The target is a bacterial GAF domain-containing protein.

Target sequence: MNKQPAFDEILELVKESELTGRELREFAMAQLDTLPTYDWSGIYILRGEMLHLDAYVGAATDHTEIPVGRGVCGTAVAENKNQVIVDVRELSNYLSCSAFTRSELVVLIRNGETILGQIDIDGHEIGAFDAQDERFLEDLAALLAYRWE

Starting minibinder sequence: MPDRTLTIQIRQTDPGEYEVSYNAEFPLYRMDAEALEEVLEEAARVAESDDGRLVGATFRRKDGRLSLQLSLDVPEDSPSRERLIRLIRRLARR

Every structure and every gain or loss described here is a computational estimate, not a measurement.

What happens when the binder changes E to R at position 19, F to A at 26 and L to F at 28? E19, on strand 2, rests against target F100. In a binder loop, F26 touches target R89 and A99, and L28 touches target A99 and F100.

Prediction: The variant is a poorer predicted binder than the start, which remains the incumbent (the best design so far). No reliable bound arrangement emerges. Reshaping several contacts around target A99 and F100 may spoil the fit, but no single mutation can be blamed.

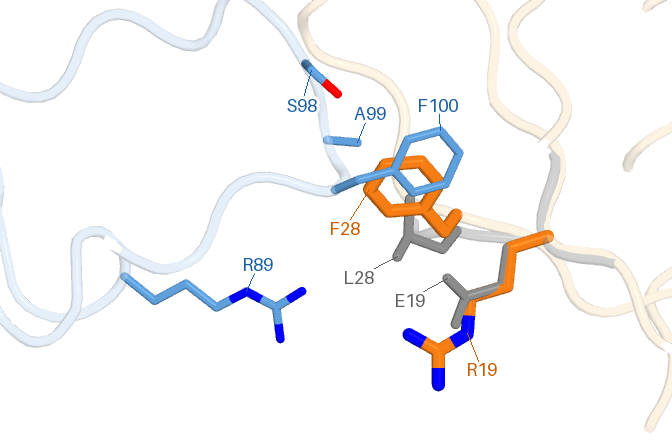
E to R at 19 and L to F at 28 are overlaid on the earlier pose near target R89, A99 and F100, with old side chains gray, new ones orange and target residues blue. The close-ups each come from a single predicted structure, whose polar contacts are dashed; some don't hold up in repeat predictions, and the text doesn't count them.

How does the binder fare with R to Y at position 60 and Q to A at 69? R60, on strand 4, forms a salt bridge with target D33 and lies against target G58. Q69, on strand 5, grazes target A59 and A60.

Prediction: The pair is computed to be unfavorable, and the binder's placement becomes uncertain. Tyrosine cannot supply a positive charge to target D33, a plausible cost.

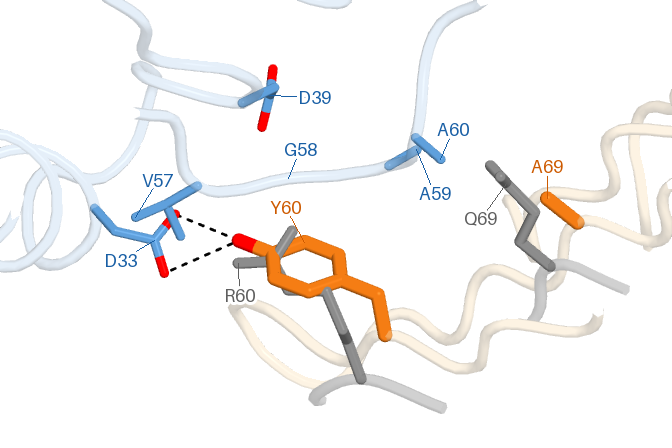
R to Y at 60 and Q to A at 69 are shown with target D33, G58, A59 and A60.

What about Q to R at position 69 alone, replacing the glutamine that skims target A59 and A60?

Prediction: This is a poorer predicted binder, with no dependable docking geometry. Arginine may be too long or too charged to sit beside these small nonpolar residues.

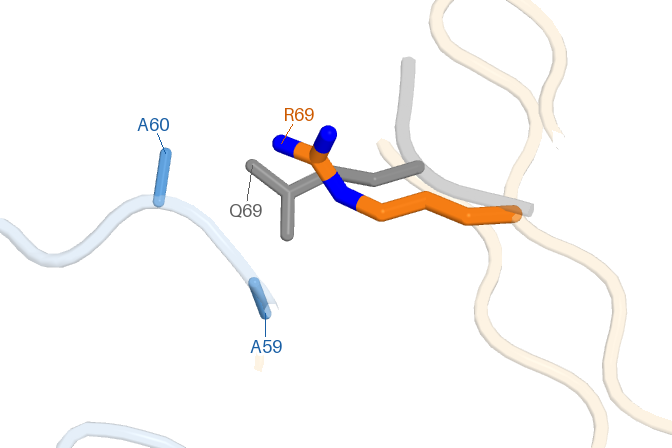
Q to R at 69 appears beside target A59 and A60.

What follows from S to W at position 21? This serine on binder strand 2 makes only slight contact with target A99 and F100.

Prediction: The mutation is computed to be unfavorable and leaves the complex poorly defined. The bulky indole ring probably needs more room than this spot offers.

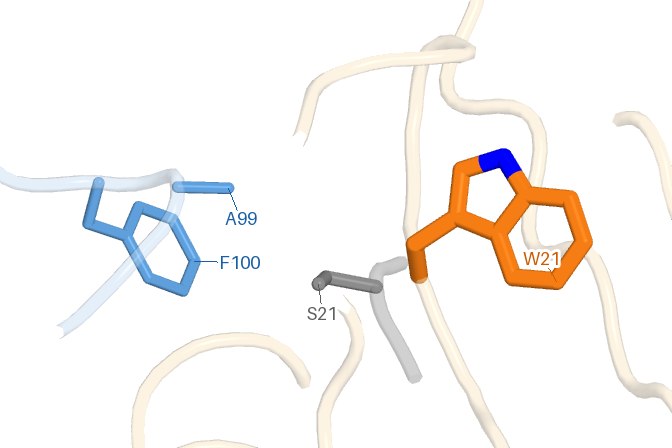
S to W at 21 is drawn with target A99 and F100.

What is the effect of Q to M at position 9, F to Y at 26 and K to Q at 62? Binder Q9, on strand 1, brushes target A60, C97, S98 and F100, while F26 meets target R89 and A99. Binder K62, on strand 4, forms a salt bridge with target D33 and hydrogen bonds to the target backbone at D33 and L35.

Prediction: Together they give a poorer predicted binder that cannot be placed with confidence. Neutral glutamine cannot keep the lysine's salt bridge, though the other mutations may also contribute.

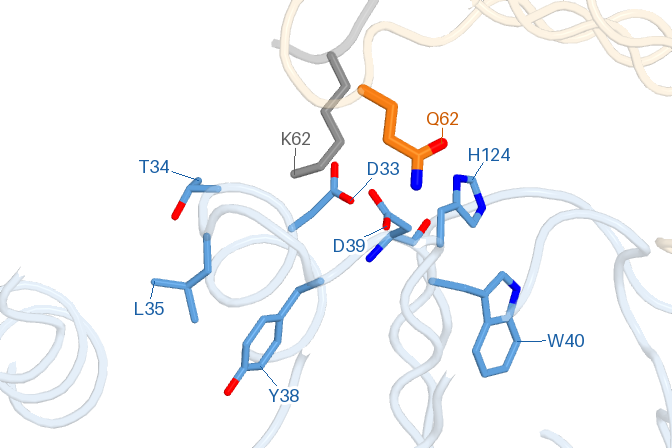
K to Q at 62 is superimposed on the earlier pose near target D33, L35 and Y38.

And if the mutations are I to V at position 10, F to V at 26 and K to A at 62? Binder I10, on strand 1, just reaches target F100. F26 leans on target R89 and A99, and K62 bonds to target D33 and L35.

Prediction: The combination is computed to be unfavorable, without a settled binding mode. Alanine lacks lysine's charge and side-chain hydrogen bond donors, which again suggests, without isolating it, a role for position 62.

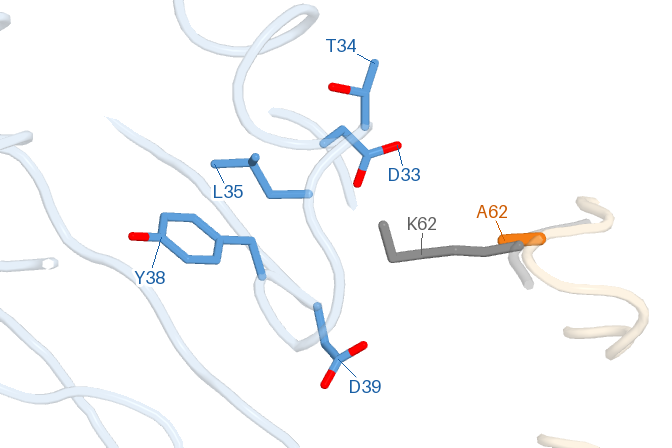
K to A at 62 is laid onto the earlier pose beside target D33, L35 and Y38.

How do F to D at position 26, L to E at 28 and R to G at 60 play out? The two binder loop residues cover target R89, A99 and F100 between them, and R60 contacts target D33 and G58.

Prediction: The result is a poorer predicted binder whose position is unresolved. Likely costs are the missing salt bridge and a carboxylate placed beside nonpolar target A99 and F100.

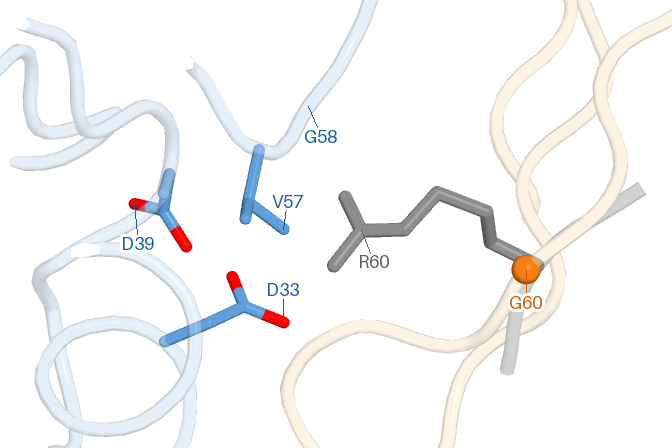
R to G at 60 is overlaid on the earlier pose with target D33, D39 and G58.

What comes of R to Y at position 11 and A to G at 24? Binder R11, on strand 1, lies against target F100 and H124. The binder's loop residue A24 makes a backbone hydrogen bond to target S96 and touches target S98.

Prediction: These mutations are computed to be unfavorable, and no trustworthy pose results. Glycine may loosen the loop, or tyrosine may fit less well than flexible arginine. The starting design is still the incumbent.

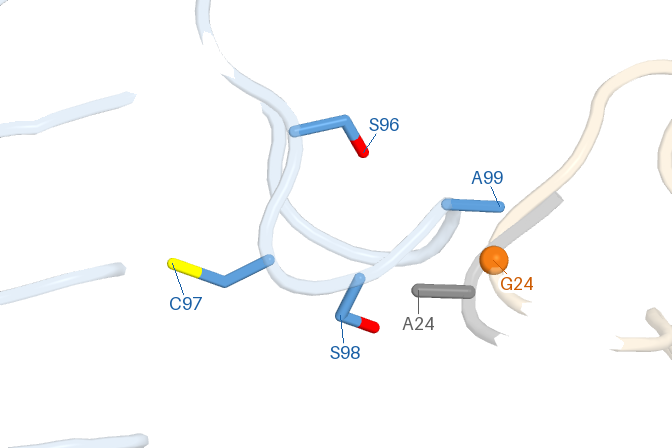
A to G at 24 is shown near target S96 and S98.

What happens with Q to E at position 9 and D to E at 14, both on binder strand 1? Q9 lightly touches target A60, C97, S98 and F100, while D14 has no lasting target contact.

Prediction: This variant is a better predicted binder and becomes the incumbent. Binder E9 hydrogen bonds to target S98 and the A99 backbone, and sits against S98 and F100, although binder L28 loses its contact with A99. A carboxylate is a strong hydrogen bond acceptor, which may explain the gain. Binder E14 forms no steady contact, but its share is not tested separately.

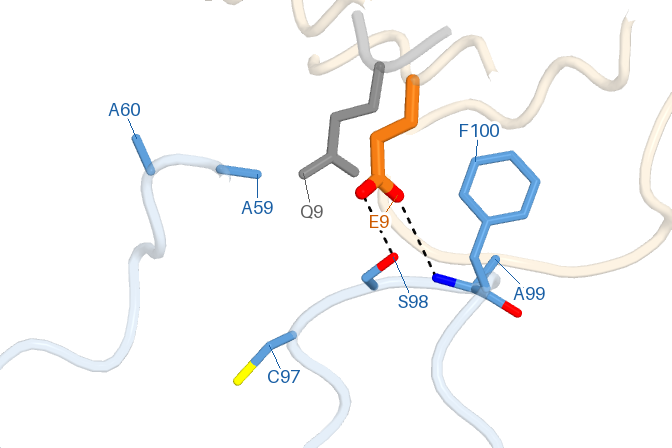
Q to E at 9 appears with target S98, A99 and F100.

What does D to N at position 63 do? This binder loop aspartate only grazes target P36.

Prediction: The mutation is computed to be favorable and is carried forward. Binder N63 rests on target P36 and hydrogen bonds to its backbone, while binder K62 gains contact with target D39. The likely reason is that asparagine can donate a hydrogen bond to a backbone carbonyl, which charged aspartate cannot.

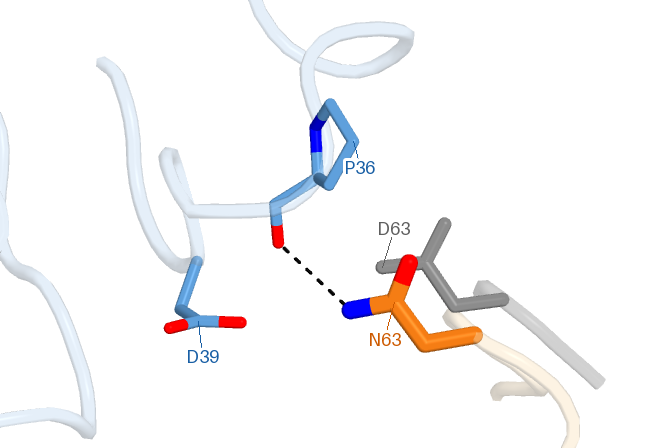
D to N at 63 is drawn beside target P36 and D39.

How does the incumbent respond to E to D at position 9, I to M at 10, R to H at 11 and K to R at 62? E9 bonds to target S98 and A99, and I10 skims target F100, which E9 and R11 contact more fully. K62 pairs with target D33, touches target D39 and bonds to the target backbone at D33, L35 and Y38.

Prediction: It becomes a far poorer predicted binder with no credible pose, so the mutations are dropped. Positions 9 and 62 keep their charges, hinting that reach and shape matter too, although the changes at 10 and 11 could also be responsible.

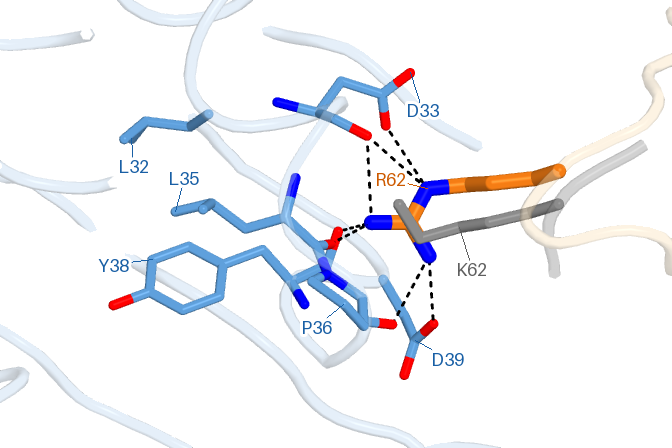
K to R at 62 is shown among target D33, L35, Y38 and D39.

What about S to A at position 21 with L to F at 72? Binder S21 brushes target A99, and L72, on strand 5, makes no consistent contact with the target.

Prediction: The pair is computed to be favorable, and both mutations are kept. Binder A21 still only brushes target A99, F72 gains no steady contact, and R60 loses a hydrogen bond to the backbone of target D39. The contacts do not explain the gain.

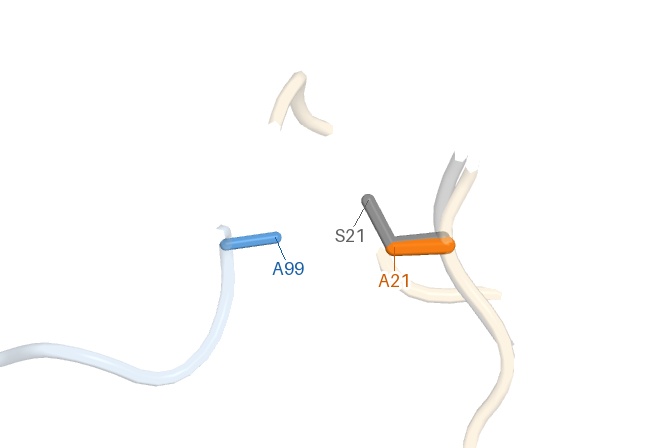
S to A at 21 appears next to target A99.

What results from T to K at position 5, D to E at 50, G to L at 56 and T to Q at 58? Binder T5, on strand 1, just reaches target D62, and T58, on strand 4, just reaches target G58. Binder D50, in a loop, and G56, on strand 4, have no regular target partner.

Prediction: The variant is a better predicted binder and takes over as incumbent. Binder K5 forms a salt bridge with target D62, and Q58 hydrogen bonds to the backbone of target G58. Binder L56 grazes target A60, while E50 has no steady contact. Longer polar side chains plausibly span gaps that threonine cannot, but the credit belongs to the set.

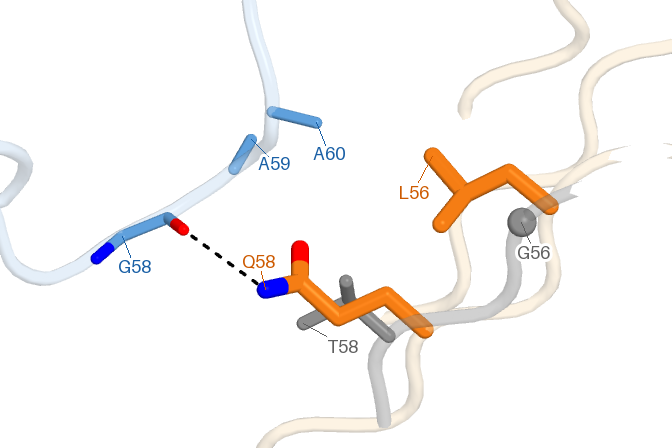
T to Q at 58 and G to L at 56 are drawn with target G58, A59 and A60.

How do E to D at position 19 and A to V at 21 fare? On binder strand 2, E19 lies against target F100, and A21 lightly touches target A99.

Prediction: They are computed to be unfavorable, and the incumbent stands. Binder D19 keeps the contact with target F100, and V21 presses on target A99 and F100. However, binder E9 loses its packing against target S98 and its bond to the A99 backbone, and binder F26 loses contact with A99. Valine may crowd its neighbors, consistent with the tryptophan result, though the shorter acid at 19 could matter too.

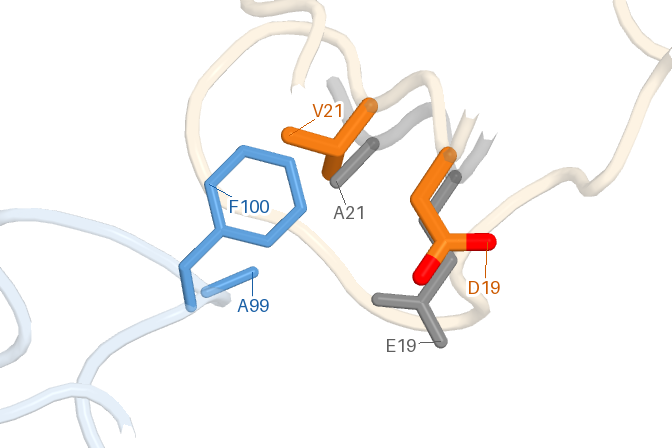
A to V at 21 and E to D at 19 are shown with target A99 and F100.

What is the effect of G to D at position 16, F to G at 26 and L to I at 28, all in binder loops? G16 has no persistent target contact. In the incumbent, F26 touches target R89 and A99, and L28 touches target A99 and F100.

Prediction: This is a better predicted binder, and all three mutations are kept. Binder I28 retains both contacts, G26 scarcely meets target R89, and D16 has no steady partner. These contacts leave the gain unexplained, but the aromatic ring at 26 appears dispensable here, so earlier losses cannot simply be blamed on replacing it.

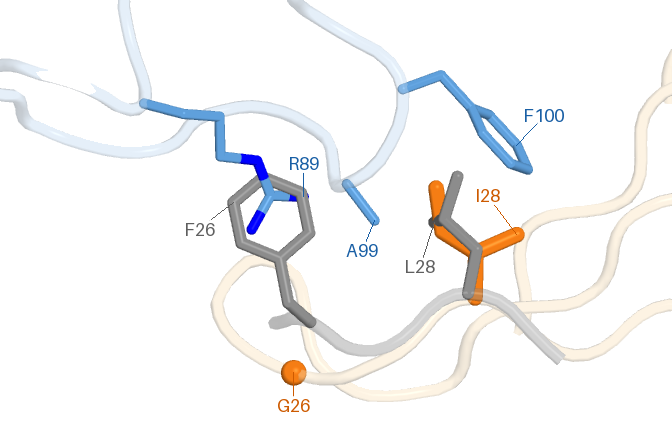
L to I at 28 and F to G at 26 appear near target R89, A99 and F100.

That variant is the best overall, and a far better predicted binder than the start: MPDRKLTIEIRQTEPDEYEVAYNAEGPIYRMDAEALEEVLEEAARVAESEDGRLVLAQFRRKNGRLSLQLSFDVPEDSPSRERLIRLIRRLARR

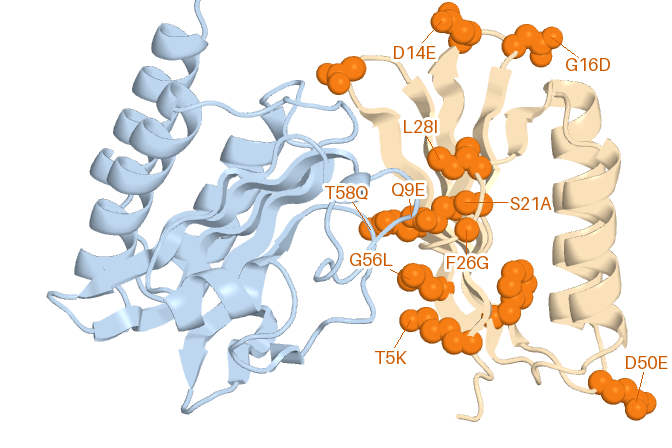
The whole final complex shows the target in pale blue and the binder in pale orange, with side chains that differ from the start as orange spheres.

In this confidently modelled interface, the predictions favor positive charges facing the target's aspartates: binder R60 and K62 at target D33, and binder K5 at target D62. They also favor side chains able to hydrogen bond to the target's backbone. Binder K62 reaches target D33, L35 and Y38, while binder E9, Q58, N63 and Q69 reach target A99, G58, P36 and A60, respectively. Among the gains, only N63 is isolated by a single mutation.

Around target S96 to F100, the predictions favor an aliphatic side chain at binder position 28, small residues at 21 and 24, and the long side chains of binder E19 and R11, the latter also bonding to target H124. They argue against bulk at binder position 21 and arginine at 69. Less certainly, because the mutations come in groups, they also argue against shortening binder E9 or replacing R11, R60 or K62.